# Redesigning a minibinder for a bacterial methyltransferase small domain-containing protein

Target sequence: MSKQQSKKAKQLQESNQYKKAQPQNTQKQKNKQKQQKISGEQYFSAEPSSIDERRTLHVTLRDNDVTVQVSNGVFSTSRLDLGTSVLLKHAPKLPELGKFLDIGCGWGPISIALGLESPNAEIFAVDVNERALELTELNAKNAGLKHIHTSLVDDALKENNTLEFNNFDIIWSNPPIRVGKEILHNILLTWIPRLKVGGAAYLVVQKNLGSDSLITWLAENLGESYSVEKYASSKGYRVIEVLKK

Starting binder: MTPFELIAAIIALLPKLNASSREPFSTSLVQIIQGSRNEEELIRELEELRKEAEEVVKAEAEGDDDD

Predicted complex (target, then binder):
């Protein structure tokens, strides 16, 4: 099931970003500008450009010590990302029950934190990268999560899955800011409206990559049914709160 | 820069961080040293960690920090 869905999502994502995201590894030493672009954007690619090399990390996720696998093709490749650490430190206490969404789950740090704090909540994790979903499932199961649902973005949005991937109480995300404003905006306008009334999203974004302008943009484009505010600042990051009223 | 120079630079930044930031950066430094598979990867990971530590020192000094 997941393999058939992943192939279809790869094709769709590649068409949406194709002008930039063509991993070409021939003549790597002579194409320094391509190397920078590939290394900076391959983590958002549906098909990572390198051989899957996994390593074990020991990390603390919202007061829980866990052992996880990370990979050279999945963000982040060698350690817990600082933005994710800021989100996990500052996001408010979770309700005991509900539907929680991790947008752009990577190897699963946010999903694991959600599930360990609220073991009876249903955790939903989406990404465009098949290797990311595999790692998230592995890491979540090894951490003891019982109610995790992973999906490629495009599969989660299909008609037969729309009810399952909707009506979230909580969304936490370290969204892929480096893919460009248009793509980032589309991601956020796709998922934030899937909050329940009374639900909340917490997004972590670096200040120097446009977090303050994103707050303004979300407020203008989500409309009066939402409130959008800076929730916290730490280490050069903003945590943005979006409430659905 | 050599790996030793990068490691020394990161260690020199640790006292400039707020107390809550020191342990995560120390942990990351150890993980990079123990986990890197070759010198090229080690240098890349150390440079990224050093850059992040410098940005955190700057952000914490500016006082817009809820930690």
């Amino acid at each position: 099931m997941s393999k058939q869905q992943s192939k279809k999502a790869k094709q769709l994502q590649e068409s949406n970003q194709y002008k930039k995201a063509q991993p070409q590894n021939t003549q790597k030493q002579k194409n320094k500008q391509k190397q920078q672009k590939i290394s900076g954007e391959q983590y958002f690619s549906a098909e990572p450009s390198s051989i899957d090399e996994r390593r074990t990390l020991h990390v603390t996720l919202r007061d829980n010590d866990v052992t996880v696998q990370v990979s050279n093709g999945v963000f982040s490749t060698s350690r817990l990302d600082l933005g994710t650490s800021v989100l996990l430190k500052h996001a408010p206490k979770l309700p005991e029950l509900g539907k929680f969404l991790d947008i752009g789950c990577g190897w699963g740090p946010i999903s694991i934190a959600l599930g360990l704090e609220s073991p009876n909540a249903e955790i939903f994790a989406v990404d465009v990268n098949e290797r990311a979903l595999e790692l998230t499932e592995l890491n979540a199961k090894n951490a003891g999560l019982k109610h995790i649902h992973t999906s490629l973005v495009d599969d989660a949005l299909k008609e037969n899955n729309t009810l399952e991937f909707n009506n979230f109480d909580i969304i936490w995300s370290n969204p892929p800011i480096r893919v460009g404003k248009e793509i980032l905006h589309n991601i956020l306008l796709t998922w934030i409206p899937r909050l329940k009334v009374g639900g909340a999203a917490y997004l972590v974004v670096q200040k120097n990559l446009g977090s303050d302008s994103l707050i303004t943009w979300l407020a203008e484009n989500l409309g009066e049914s939402y409130s959008v505010e800076k929730y916290a600042s730490s280490k050069g990051y903003r945590v943005i709160e979006v409430l659905k009223k | 820069m050599t790996p030793f120079e990068l490691i020394a630079a990161i260690i020199a930044l640790l006292p400039k961080l707020n107390a809550s930031s020191r342990e995560p950066f120390s942990t990351s430094l150890v993980q990079i040293i123990q986990g890197s598979r070759n010198e090229e990867e080690l240098i890349r990971e150390l440079e990224e960690l050093r850059k992040e530590a410098e940005e955190v020192v700057k952000a914490e000094a500016e006082g817009d920090d809820d930690d």

All structures and binding outcomes here are computed predictions, and none has been measured in an experiment.

## R37L

The first design replaces the binder's loop residue R37 with leucine, and it ranks about the same as the start. The arginine rests against target E53 but also sits near the positive charge of target R55. Leucine keeps the E53 contact and removes that like-charge pairing, which seems too little to matter alone. The starting sequence remains the working design.

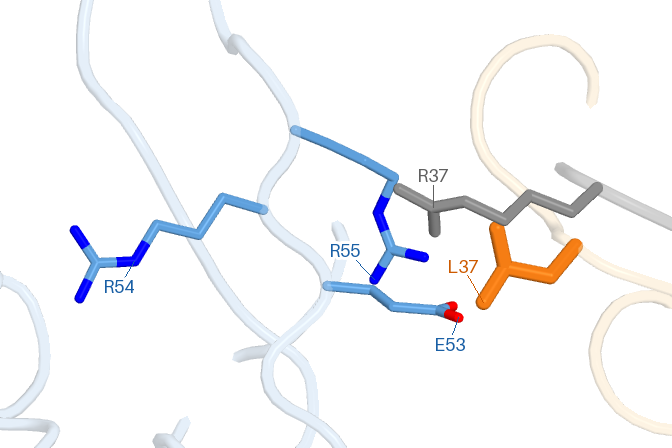
R37L near target E53, R54 and R55, with the old side chain in gray, the new one in orange and the target's residues in blue. Here and below, any dashes link polar atoms that lie close in one sampled model; the text counts only contacts that most of the models share.

## Q31D

Aspartate in place of Q31, in the binder's second helix, leaves the ranking essentially unchanged. The glutamine only grazes target L57, H58, S78 and R79, and the aspartate grazes R55, L57 and S78. Despite the nearby arginines, the shorter, acidic side chain forms no salt bridge. It is not kept.

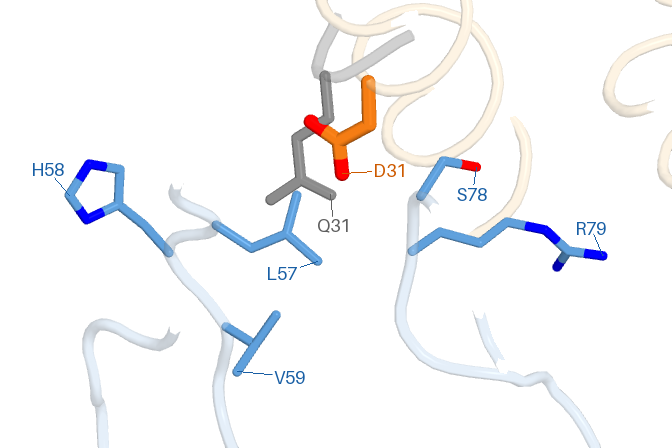
Q31D beside target L57, H58, V59, S78 and R79.

## D65E

Lengthening D65 to glutamate in the binder's acidic tail makes no real difference by the score. The aspartate lightly brushes target S233, S234 and K235, whereas glutamate lies against S234 and hydrogen-bonds to the K235 backbone. Binder D66 also gains contact with target A232. The added contacts bring no clear advantage, so D65 stays.

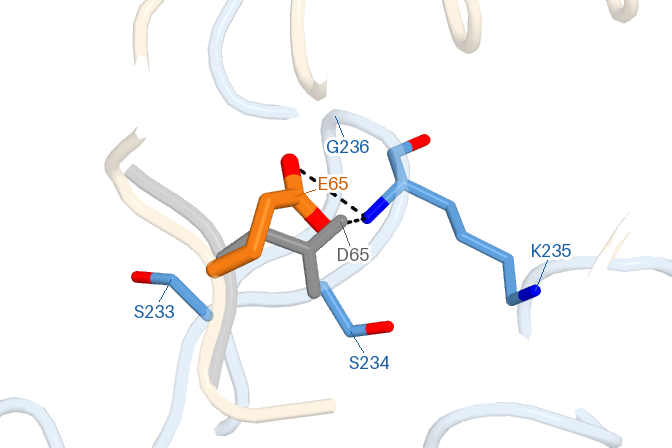
D65E alongside target S233, S234, K235 and G236.

## E47K

E47K reverses a charge in the binder's third helix, and the design ranks level with the working design. Neither side chain holds a lasting contact with the target, which probably explains why the reversal is tolerated. The lysine is not adopted.

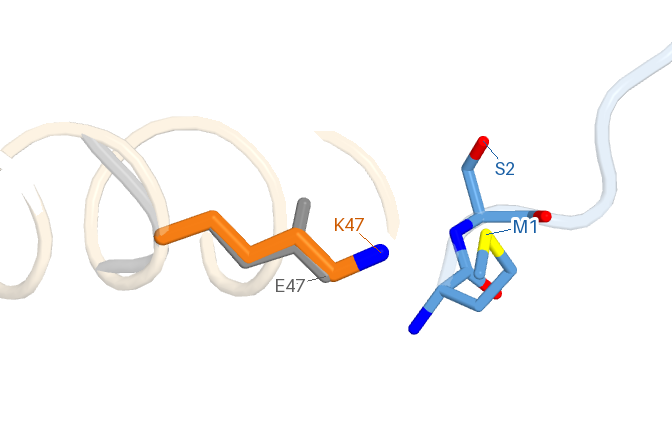
E47K with target M1 and S2, the old binder superimposed on the new pose.

## R37N

With asparagine at binder loop position 37, the modelled interface neither improves nor deteriorates. Asparagine keeps arginine's contact with target E53, adds a hydrogen bond to it and removes the positive charge near target R55. As with leucine, relieving that repulsion appears insufficient alone, and R37 remains.

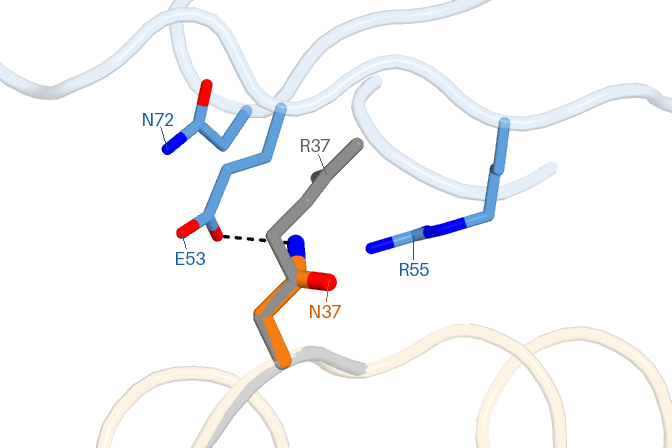
R37N near target E53, R55 and N72, the old binder superimposed on the new pose.

## D65N

Changing the binder's D65 to asparagine gives a design that ranks worse and is dropped. The aspartate only skims target S233 to K235, yet the variant cannot be placed on the target with confidence. Since glutamate is tolerated and the neutral amide is not, the tail's negative charge may matter near target K235 even without a direct bond.

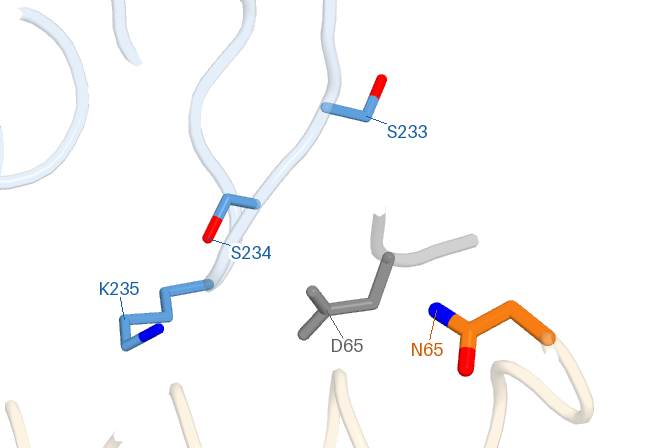
D65N overlaid on the earlier design's pose, with target S233, S234 and K235.

## E60L/D64G/D65I

This design combines E60L in the binder's third helix with D64G and D65I in the tail, and it is inferior by the score. E60 and D65 have only glancing contacts, but D64 forms salt bridges with target K207 and R238, which glycine cannot make. The variant has no reliable pose and is set aside. Losing three acids beside a basic patch is a plausible cause, though no single replacement can be blamed.

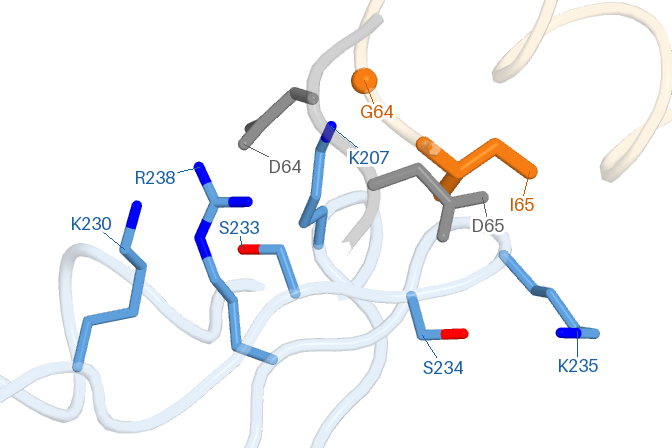
D64G and D65I overlaid on the earlier design's pose, with target residues including K207, K235 and R238.

## E48N

Asparagine replaces E48 in the binder's third helix, and the ranking holds steady. The glutamate's faint contact with target R79 disappears, while binder D67 comes to rest against target K89. Position 48 seems peripheral, and the working design is unchanged.

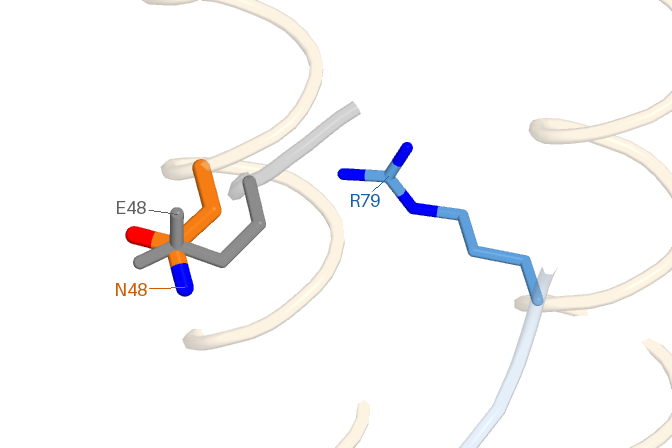
E48N and target R79.

## G35N

G35N, in the binder's second helix, comes out about even by the score. Glycine hydrogen-bonds to target R55 through its backbone, whereas asparagine makes only light contact with target R55, T56, L57 and S78. There appears to be room for a side chain here, but this one gains nothing and is not retained.

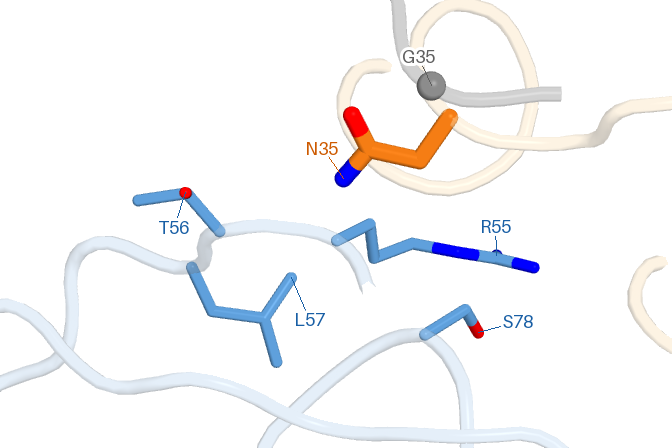
G35N next to target R55, T56, L57 and S78.

## D66P

When proline replaces D66 in the binder's tail, the modelled interface deteriorates. The aspartate lies against target S233 and hydrogen-bonds to it, including a link between the two backbones. Proline has no backbone NH, restricts the chain's shape and removes a charge, any of which could explain why the variant's placement becomes uncertain. D66 stays.

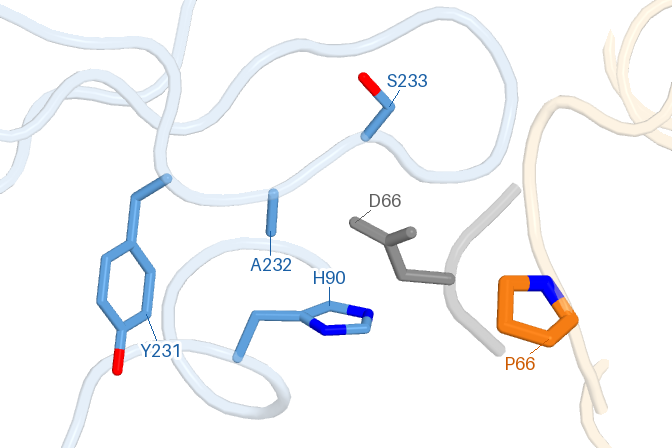
D66P overlaid on the earlier design's pose, with target H90, Y231, A232 and S233.

## S20R/E52K/D65K

Three basic residues enter the binder together: S20R in the second helix, E52K in the third and D65K in the tail. The design ranks worse and is discarded. Beforehand, E52 forms a salt bridge with target R79, while S20 and D65 both graze target K235. Afterward, no dependable pose emerges. Each replacement puts a positive charge near another, so repulsion is a reasonable inference, but their shares cannot be separated.

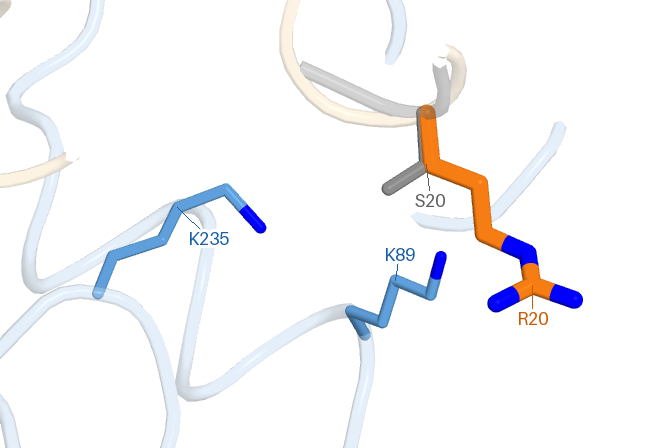
S20R overlaid on the earlier design's pose, with target K89 and K235.

## I32V/G35T/R37L

Combining I32V and G35T in the binder's second helix with R37L in the following loop gives a design that is superior by the score. Like the isoleucine before it, V32 hardly reaches the target. T35 sits against target R55, where glycine offered a backbone hydrogen bond, and L37 now touches both target E53 and R55. Binder L49 also gains contact with target R79.

Threonine and leucine may together give the long side chain of target R55 an uncharged surface to lie on. R37L alone made no difference, so the gain seems to need at least one of its companions. All three carry forward into the working design.

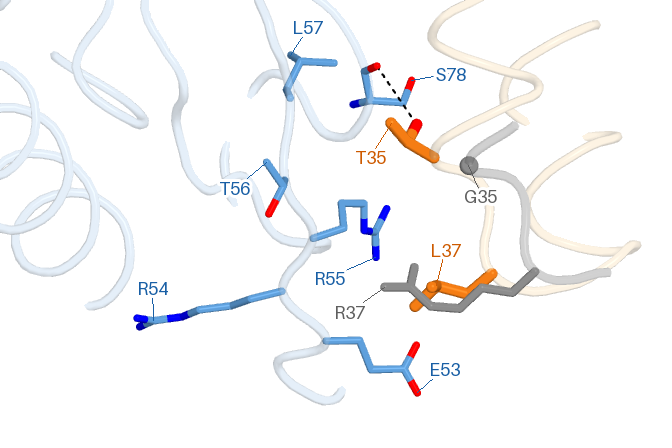
G35T and R37L with target E53, R54, R55, T56, L57 and S78.

## E48K

Lysine at binder position 48 ranks about the same as the new working design. The glutamate now has no persistent target contact, and lysine only brushes target R79. As with asparagine earlier, the position seems indifferent to charge, and E48 is left in place.

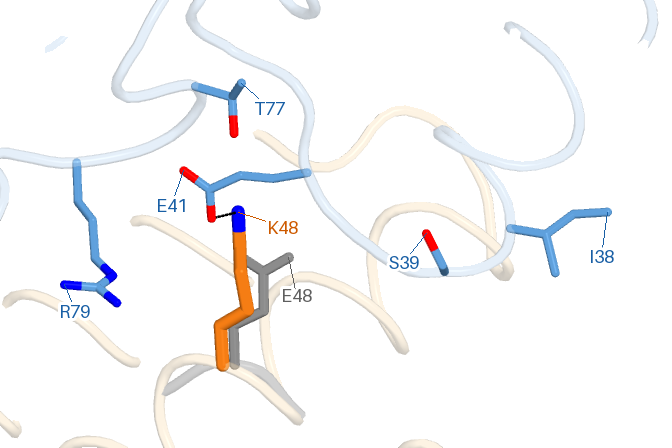
E48K with target I38, S39, E41, T77 and R79.

## V56Y

Replacing V56 with tyrosine in the binder's third helix makes the modelled interface deteriorate sharply. Valine nestles against target K235, whereas the tyrosine variant has no trustworthy pose. The large ring probably does not fit where a compact hydrophobic side chain does, so the working design keeps valine.

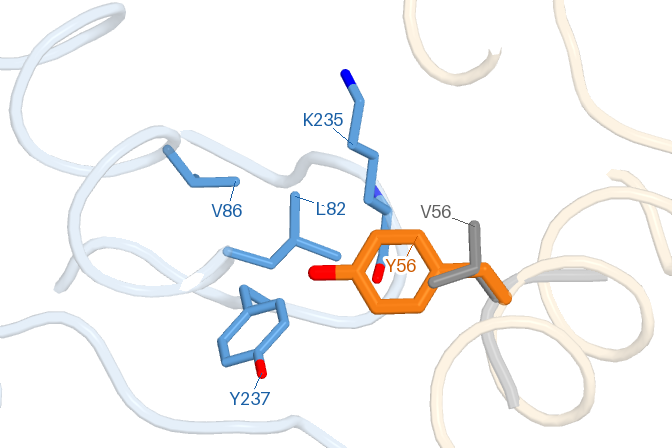
V56Y overlaid on the earlier design's pose, with target L82, V86, K235 and Y237.

## V32E/E41D/D67Y

This design carries V32E in the binder's second helix, E41D in the third and D67Y at the tail's tip, and it ranks worse. V32 has little contact to lose, but binder E41 forms a salt bridge with target R55. D67 forms salt bridges with target K89 and K235 and hydrogen-bonds to H90 and S234.

A shorter acid may not reach target R55, and tyrosine cannot supply the tail's salt bridges. With three changes and an uncertain pose, the cause remains open. None is kept.

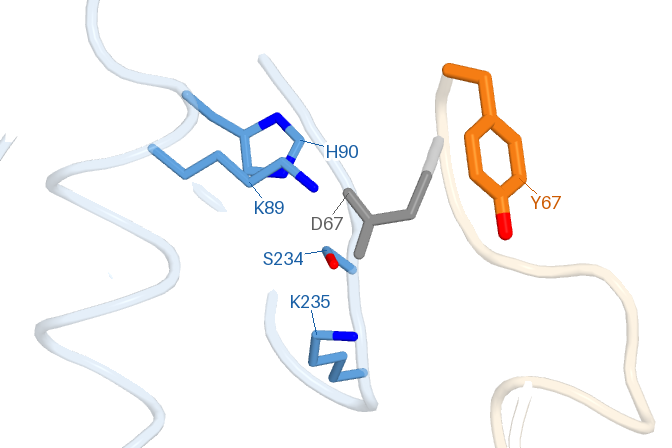
D67Y among target K89, H90, S234 and K235.

## E55R

Arginine replaces E55 in the binder's third helix, and the design is far superior by the score. The glutamate hydrogen-bonds to target N208, while the arginine instead lies against target Q206 and Y237. Binder T35 also gains contact with target S78. No new salt bridge appears, so the benefit may come from arginine's reach and flat end group, which suit amide and aromatic neighbors. E55R joins the working design.

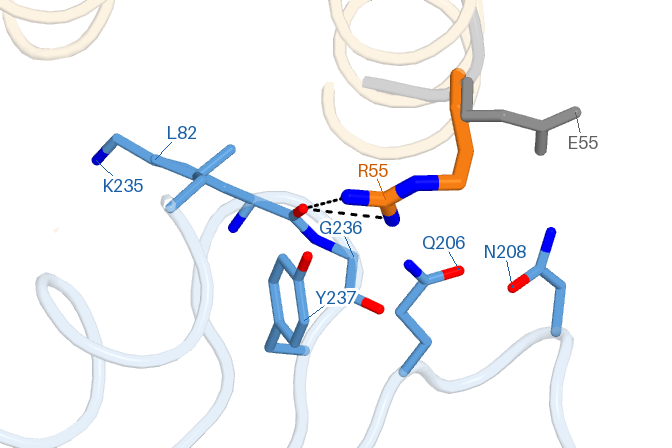
Binder E55R with nearby target residues, including Q206, N208 and Y237.

## P24Y

With tyrosine in place of P24 in the binder's second helix, the modelled interface improves greatly. Proline makes no sustained target contact. Tyrosine hydrogen-bonds to target R79 and the backbone of L80 and L82, and it settles against L82 and S85.

Nearby, binder S20 gains a hydrogen bond to target K235, binder S28 meets target R79, and binder Q31 bonds to the target's L80 backbone, although binder F25 loses contact with target L82. The ring and hydroxyl appear to span a gap, and removing proline may also help the helix. P24Y is kept.

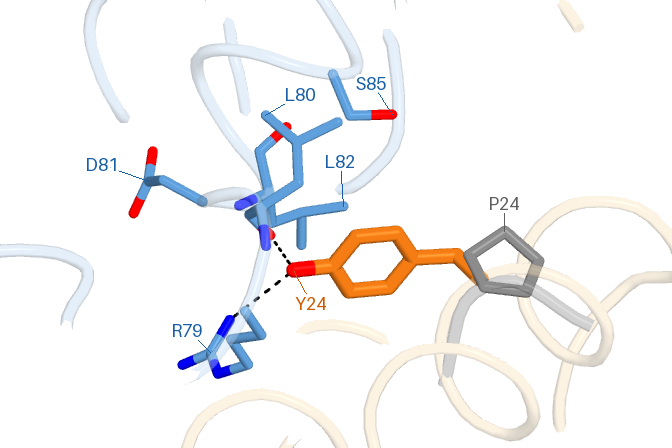
P24Y against target R79, L80, D81, L82 and S85.

## What this target wants from a binder

The best design is I32V/G35T/R37L with E55R and P24Y added. It ranks far better than the start, and its interface is predicted with confidence.

Final binder: MTPFELIAAIIALLPKLNASSREYFSTSLVQVIQTSLNEEELIRELEELRKEAERVVKAEAEGDDDD

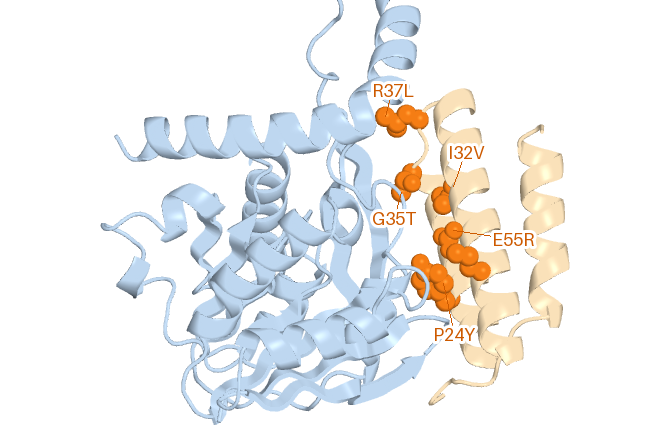
The final complex, with the target in pale blue, the binder in pale orange and the side chains changed from the start as orange spheres.

The predictions favor a binder that covers the target from T77 to S85 with both packing and hydrogen bonds. An aromatic ring with a polar tip suits binder position 24, supported by S28, Q31, E45, L49 and E52. Arginine is favored over glutamate at binder position 55, although its contacts with target Q206 and Y237 are not among those seen in the final interface.

Around target R55, the favored arrangement is threonine at binder position 35 and leucine at 37, introduced together with V32, while binder E41 supplies a salt bridge. Near target K235, it is a compact V56, with hydrogen bonds from binder S20 and S21.

The predictions also favor an acidic binder tail. D64 pairs with target K207 and R238, position 65 accepts either acid, D66 bonds to the backbone of target S233, and D67 pairs with target K235. They disfavor neutralizing position 65, proline at 66, a bulky ring at 56, and combinations that remove acids facing the target's basic residues. Changing the charge at peripheral binder positions 47 and 48 makes little predicted difference.